# Swapping side chains on a minibinder for a MarR-type protein

The target is an HTH marR-type domain-containing protein from Bacillales, a member of a family known for regulating transcription. The sequence used here may be one domain of it.

Target sequence: MQIFRIRKKLRAIVAKNLQPYGLTSPQFFILLILKKEGSIKSTKLADFLTVKPSAITVFVDKLVEMDYVKRQPSEKDRRVINLELKEAGEAILGRVLADHNQLMGKNFNSFSEDELQDLLKKLDTIEKAADKNLLDD

Starting minibinder, 68 residues: QSASRFSRRIPQFLIAWLGDPNDAEDEEIEAILENGDEDDPETRAAVLAINIRQMRKAKKFAKYLFGN

Predicted structure:
Amino acid sequence: MQIFRIRKKLRAIVAKNLQPYGLTSPQFFILLILKKEGSIKSTKLADFLTVKPSAITVFVDKLVEMDYVKRQPSEKDRRVINLELKEAGEAILGRVLADHNQLMGKNFNSFSEDELQDLLKKLDTIEKAADKNLLDD
Amino acid sequence: QSASRFSRRIPQFLIAWLGDPNDAEDEEIEAILENGDEDDPETRAAVLAINIRQMRKAKKFAKYLFGN
Repeated sequence: MQIFRIRKKLRAIVAKNLQPYGLTSPQFFILLILKKEGSIKSTKLADFLTVKPSAITVFVDKLVEMDYVKRQPSEKDRRVINLELKEAGEAILGRVLADHNQLMGKNFNSFSEDELQDLLKKLDTIEKAADKNLLDD
Repeated sequence: QSASRFSRRIPQFLIAWLGDPNDAEDEEIEAILENGDEDDPETRAAVLAINIRQMRKAKKFAKYLFGN
């Protein structure tokens, strides 16, 4: 219960922090993937995120309108559409990342570095116990 | 940069955990809570299992995005 409620509250904080940039959380996530990939097929992006292709189209249409992303036909197969960051998209992503790291860090300011490491270890322990129970089943 | 890898891992994990555009797991949890008693141990275990699945995905996304 607590993890689900905490995640919902943190997602609301992220959405609020993205409002000055005109971005939604899914759009921010897509920009990160495009930075990592350089160029990616829109169908591969939908498959990777396990979402409907129509959802990718909706998110990307807005990013193209904002001049953050471009669609380009593939040189090998013009029916294939590649998604790429534009210069403005690279710039906005850098600013959003810096703000995200600072603002999300505030939620953990009451923890020392050692306490954060301990939290990560405890989450790891829970994950490993869950893996063992699935395998033993 | 010489920043602690621990201080960067938390924000990077949070980006992946909170930014995933796939709502299927959240919808699954909401359905469980609508049909069950959230104080019931079986309901709590089902929600926890989905939360762990979400966090496992987030660790993979963070490693992919940021090269941890």

The site was broad and mostly helical. The binder's first helix lay against target residues including M104, F108 and L120, and its second sat by the target's F4, R7 and R11. The third reached from the target's acidic D124, E127 and D131 to a greasy patch around F29, F48 and L49.

The structures and binding effects below are a prediction model's presumably sensible guesses, and none was measured. A script chose the swaps, which always name binder positions, and made each mutant from the best design so far.

## 1. D20F

The binder's D20 sat in a loop, just grazing target R11, F29 and L49. With phenylalanine there, the mutant was predicted to bind worse than the starting design and was dropped. The ring settled against target F29, F48 and L49, but the binder's P21 lost touch with F29, and its N22 lost a hydrogen bond to the target's T50 backbone. Making room for the ring may have disturbed the loop.

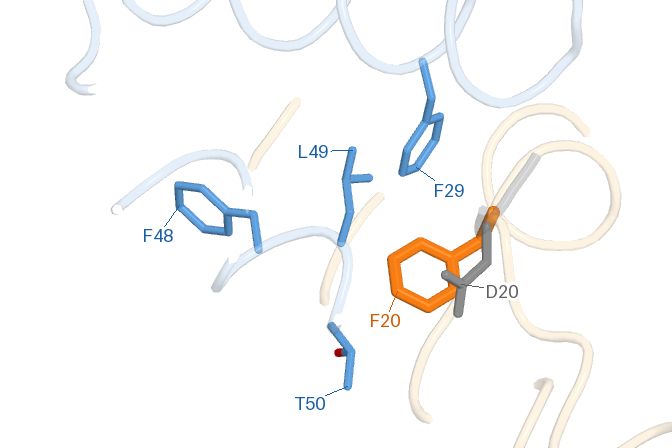
D20F beside target F29, F48, L49 and T50, with the old side chain gray, the new one orange and target residues blue. Only one of the repeated predictions is pictured each time, with dashes for its possible hydrogen bonds; the description keeps to bonds found in a majority of the models.

## 2. F61V

In helix 3, valine replaced F61, whose ring lay against target F29, F48 and L49. The mutant scored about level with the starting design, so F61 stayed. Valine reached only F29, suggesting that the ring's other contacts added little.

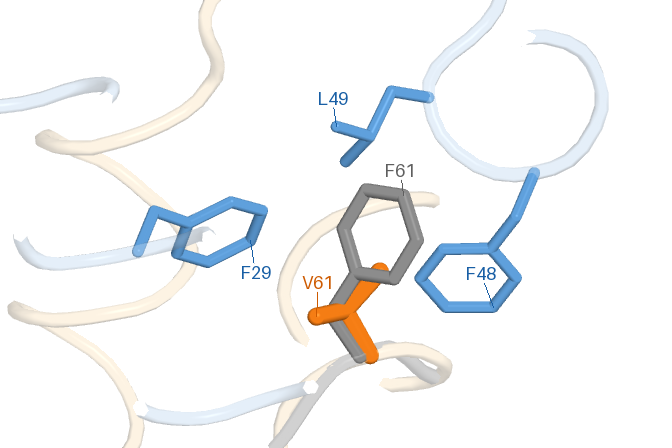
F61V with target F29, F48 and L49.

## 3. F6S

The binder's F6, early in helix 1, rested on target E113 and Q117. Swapping it for serine gave a mutant predicted to bind better, which became the best design so far. Serine hydrogen-bonded to Q117. A small hydroxyl probably suited these polar neighbors better than an oily ring did.

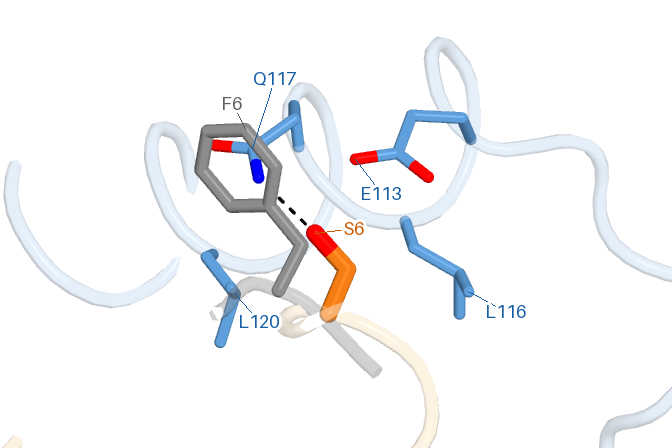
F6S with target E113, L116, Q117 and L120.

## 4. R9G, N22T and I52Y

R9 in helix 1 had brushed target Q117 and L120, and I52 in helix 3 had touched target I126. The loop's N22 had bonded to the target's T50 backbone and leaned on V51. This mutant scored far below the F6S design and could not be placed reliably on the target. Glycine may have loosened the helix, though any of the swaps could have been responsible.

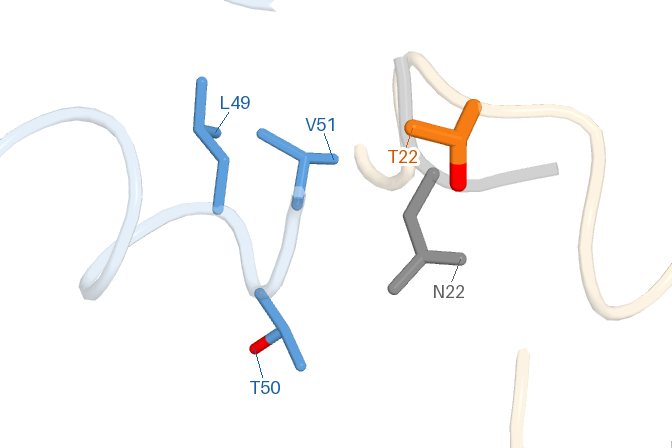
N22T near target L49, T50 and V51, with the mutant overlaid on the earlier design's pose.

## 5. G19N, N51V and F61L

G19, ending helix 1, had skimmed target S25, P26 and F29. In helix 3, N51 had touched target I3, and F61 had covered target F29, F48 and L49. Together the swaps were predicted to bind worse. The new asparagine hydrogen-bonded to S25, valine retained I3, and leucine gave up L49. Helix 1 also lost contacts with target L32, H100 and M104, which may have outweighed the gains.

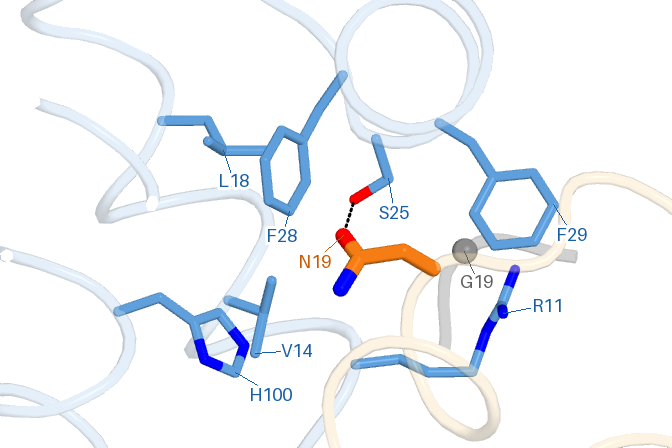
G19N among target R11, V14, L18, S25, F28, F29 and H100.

## 6. P11T, L14A and N51V

In helix 1, P11 had touched target N101 and M104 and made a backbone hydrogen bond to H100, while L14 had nestled against target M104 and F108. The binder's N51 had met target I3. The mutant scored below the best design so far. Threonine lacked the H100 bond and alanine fell short of F108, while valine still touched I3. A looser helix 1 is plausible, but N51V, shared with the previous mutant, could also have contributed.

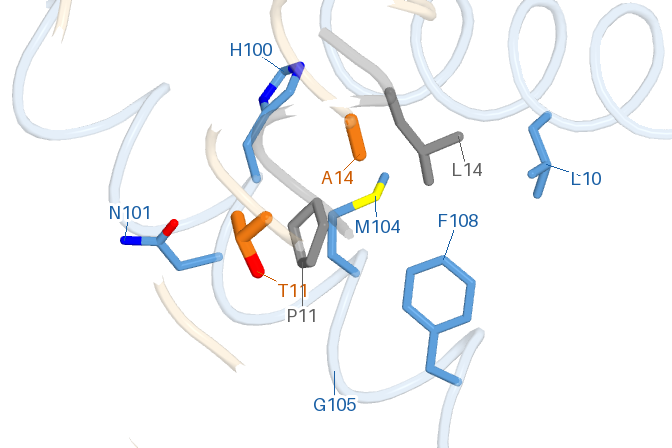
P11T and L14A with target L10, H100, N101, M104, G105 and F108.

## 7. L33V, E38M and F66I

L33 in helix 2 had rested on target M1 and F4, and loop residue E38 had touched M1 and formed a salt bridge with target R5. F66 in helix 3 had met target L32. Predicted binding was far worse, and no dependable arrangement of the complex emerged. Shrinking two hydrophobic side chains while removing a charge pair may have cost too much.

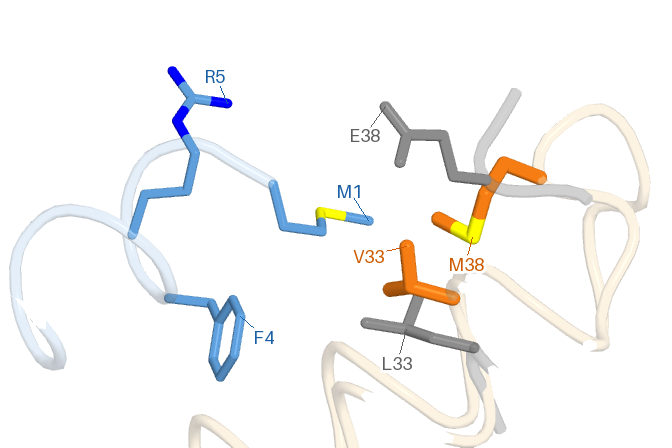
E38M and L33V near target M1, F4 and R5.

## 8. L65F

Late in helix 3, L65 fitted among target F29, L32 and I33. The phenylalanine mutant scored below the F6S design. Its ring touched target L32 and K36 but left F29 and I33, and the binder's neighboring F66 lost L32. The larger, flatter side chain apparently fitted this spot less well than leucine.

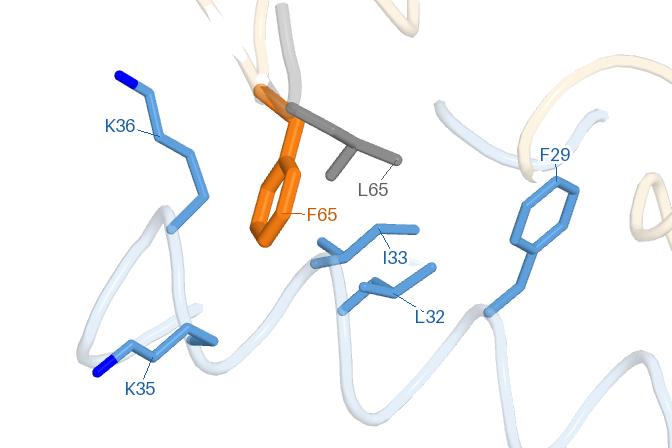
L65F with target F29, L32, I33, K35 and K36.

## 9. Q54G

Q54, midway along helix 3, made only glancing contact with target R7. With glycine in its place, the design was predicted to bind far worse, and its position on the target was uncertain. So light a contact hardly explains the drop, but glycine's flexibility may have destabilized the helix.

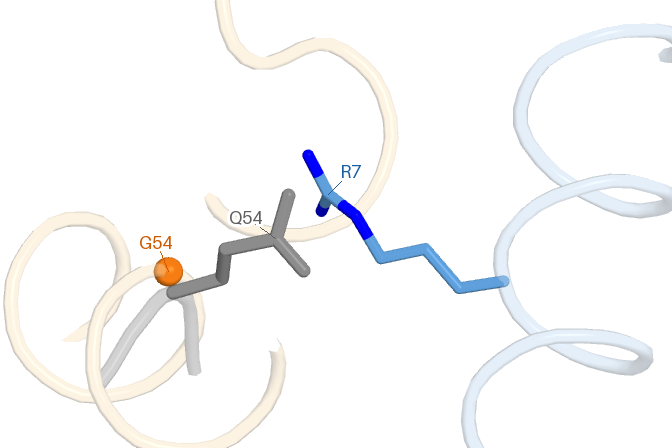
Q54G beside target R7.

## 10. S6M, N22Y and I52R

The binder's S6 had hydrogen-bonded to target Q117, its N22 had held target T50 and V51, and its I52 had leaned on target I126. Replacing them gave a mutant that scored far below the best design so far, with no trustworthy placement. Positions 22 and 52 had also changed in mutant 4, so one or both may be sensitive, though neither was tested alone.

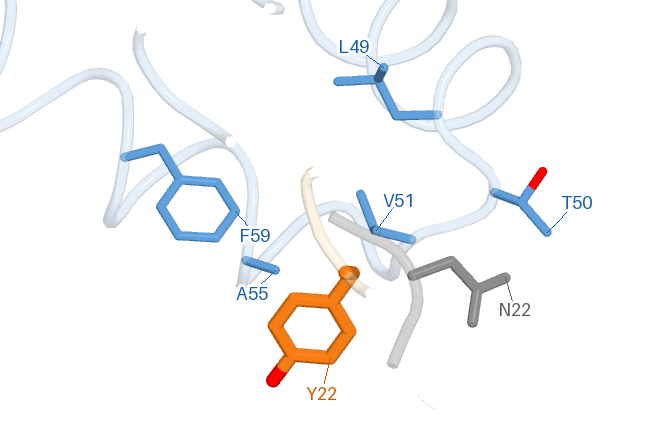
N22Y near target L49, T50, V51, A55 and F59.

## 11. Q54D

Aspartate next replaced Q54, the helix 3 residue that skimmed target R7. This mutant was predicted to bind far worse. It did form a salt bridge with R7, while the binder's P11 lost target M104, so the contacts explain little. Aspartate and glycine both favor helices less than glutamine does, which could account for both results here.

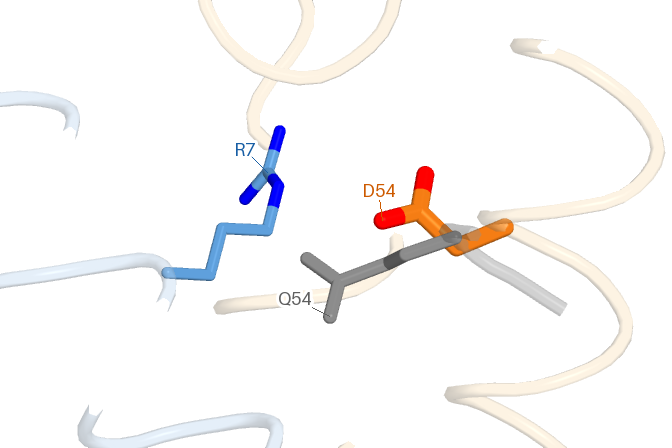
Q54D beside target R7.

## 12. L14V, G19V and P21M

The binder's L14 had lain against target M104 and F108, and its G19 had grazed target S25, P26 and F29. In the loop, P21 had touched target P26, F29, L49 and F59. The combination scored far below the F6S design. Methionine kept proline's partners and the binder's V19 reached target F28 and F29, but its V14 made no lasting contact. Two beta-branched valines may have unsettled helix 1, whose other contacts also changed.

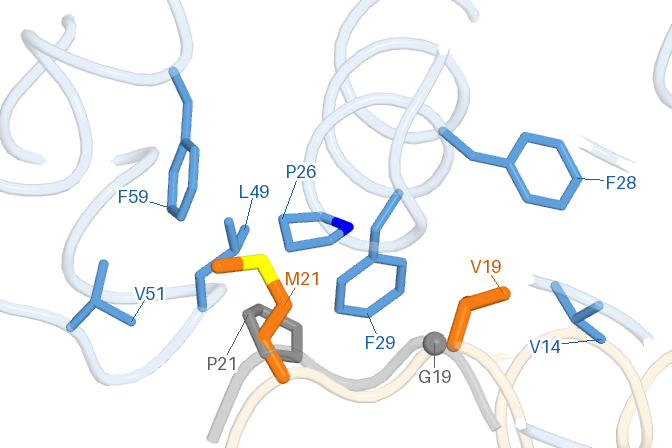
P21M and G19V with target V14, P26, F28, F29, L49, V51 and F59.

## 13. D20I, N51D and K59T

The loop's D20 had brushed target F29 and L49. In helix 3, N51 had touched target I3, and K59 had formed salt bridges with target D124 and E127. The mutant was predicted to bind far worse. Isoleucine met F29, and aspartate gained a hydrogen bond to the target's F4 backbone and a salt bridge with its R7. Threonine lost both of lysine's salt bridges, a plausible cost, as was another hydrophobic residue at position 20.

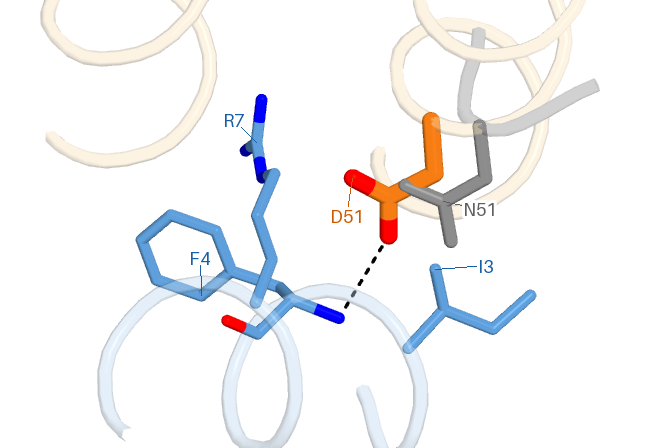
N51D with target I3, F4 and R7.

## 14. L14R

Arginine took the place of L14, the helix 1 residue against target M104 and F108. The result scored far below the best design so far and had no reliable binding position. This hydrophobic surface probably could not accommodate a charge. The smaller alanine and valine had also fared poorly here, although alongside other swaps.

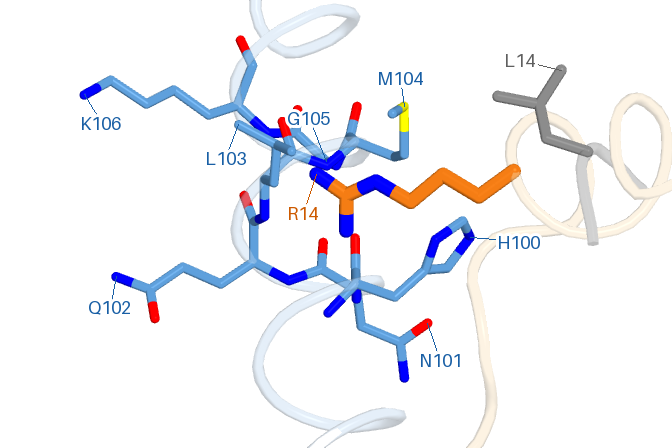
L14R by target residues H100 through K106, with the mutant overlaid on the earlier design's pose.

## 15. S6R, W17Y and Y64F

In helix 1, S6 had bonded to target Q117, and W17 had spanned target I3 and R7. Y64 in helix 3 had touched target K36, E37 and F48, hydrogen-bonding to E37. The swaps left the design predicted to bind worse. Arginine found no steady partner, tyrosine kept R7 but lost I3, and phenylalanine kept its neighbors without the hydrogen bond. Each swap removed something, so the cost may have been shared.

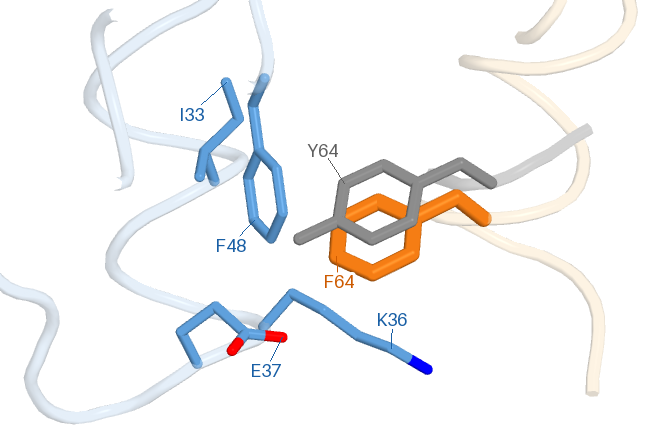
Y64F with target I33, K36, E37 and F48.

## 16. D26P

D26 in helix 2 formed salt bridges with target R7 and R11. The proline mutant scored far below the F6S design. Proline only grazed target F4 and R7, and both bridges were gone. Losing the negative charge beside two arginines likely hurt, and proline may also have distorted the helix.

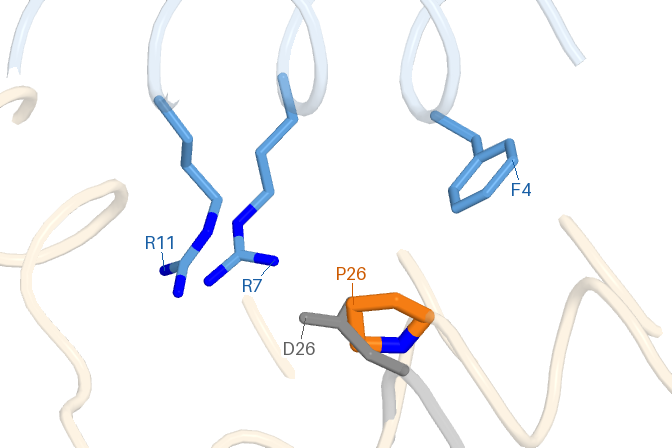
D26P with target F4, R7 and R11.

## 17. P11N

The binder's P11, which touched target N101 and M104 and bonded through its backbone to H100, became asparagine. Predicted binding was essentially unchanged, and the swap was not kept. Asparagine retained only M104, while the binder's S6 gained a hydrogen bond to target E113, perhaps offsetting the losses.

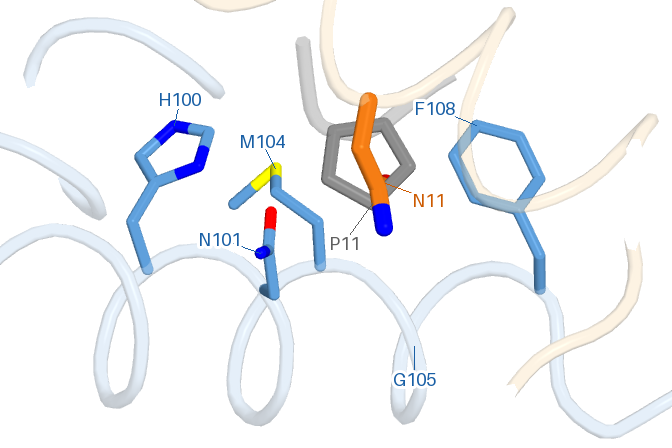
P11N with target H100, N101, M104, G105 and F108.

## 18. P11N, N51D and F61Y

The binder's P11 had contacted target H100, N101 and M104. In helix 3, N51 had touched target I3, and F61 had covered target F29, F48 and L49. This mutant scored above the F6S design, and all three swaps were carried forward.

Each new residue hydrogen-bonded to the target's backbone: asparagine to N101, aspartate to F4 and tyrosine to F48. Tyrosine also preserved the old ring's contacts. Adding polar bonds while retaining most of the packing may explain the gain, but no single swap can take the credit. P11N alone had been neutral, and N51D had appeared in a mutant that scored far lower.

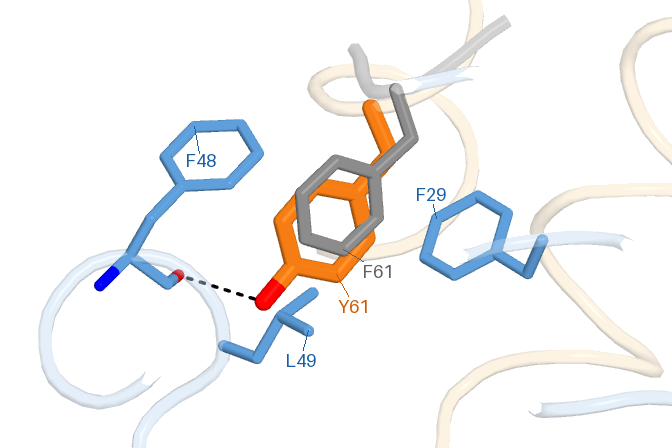
F61Y with target F29, F48 and L49.

## 19. I10H

I10 in helix 1 was tucked among target F108, L116, L119 and L120. With histidine there, the design was predicted to bind far worse than mutant 18. The binder shifted, leaving histidine against target L116 and Q117, and the binder's S6 and N11 lost their bonds to target Q117 and N101. A polar ring was probably a poor match for this oily pocket.

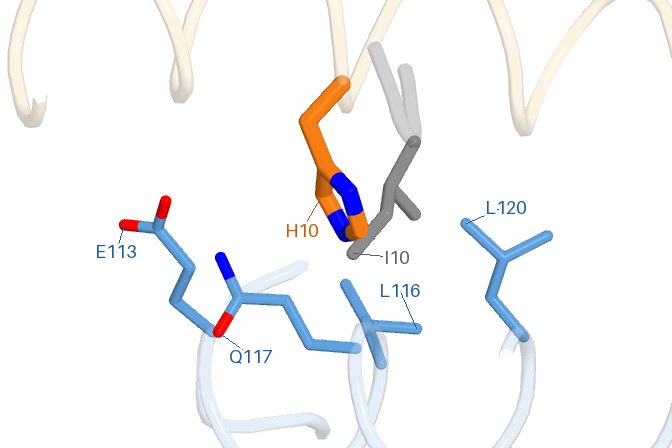
I10H with target E113, L116, Q117 and L120, with the old binder overlaid on the new pose.

## The final design and what the target wants

The best design overall was mutant 18, carrying F6S, P11N, N51D and F61Y. It was predicted to bind far better than the starting design.

Final sequence: QSASRSSRRINQFLIAWLGDPNDAEDEEIEAILENGDEDDPETRAAVLAIDIRQMRKAKKYAKYLFGN

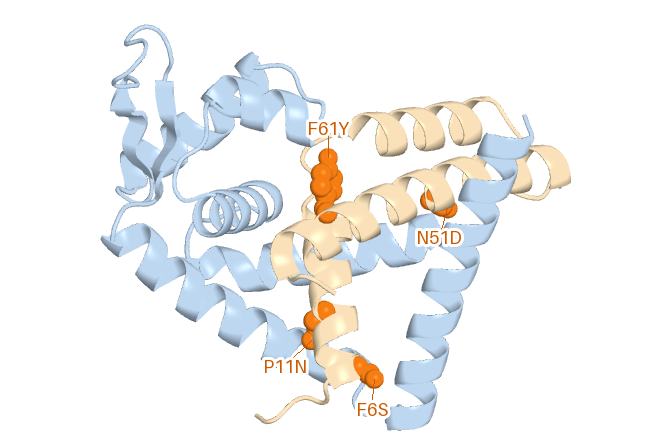
The final complex, with the target pale blue, the binder pale orange and side chains that differ from the start as orange spheres.

The predictions favor aliphatic side chains on the target's hydrophobic patches: isoleucine at binder position 10 among target F108, L116, L119 and L120, leucine at 14 against F108, and leucine at 65 against target F29, L32 and I33. Position 61 was more forgiving, accepting valine alone and tyrosine in combination.

Around these anchors, they favor matched polar groups, particularly serine at 6 by target E113 and Q117, and aspartate at 26 facing target R7 and R11. Evidence from combined swaps also supports the binder's N11, D51 and Y61 as a set bonding to the target's backbone and, less directly, keeping its W17, N22, I52, K59 and Y64.

They disfavor polar or charged residues at binder positions 10 and 14, phenylalanine at 20 or 65, proline at 26, and poor helix formers in place of glutamine at 54. A new contact, even a salt bridge, did not by itself mean better predicted binding.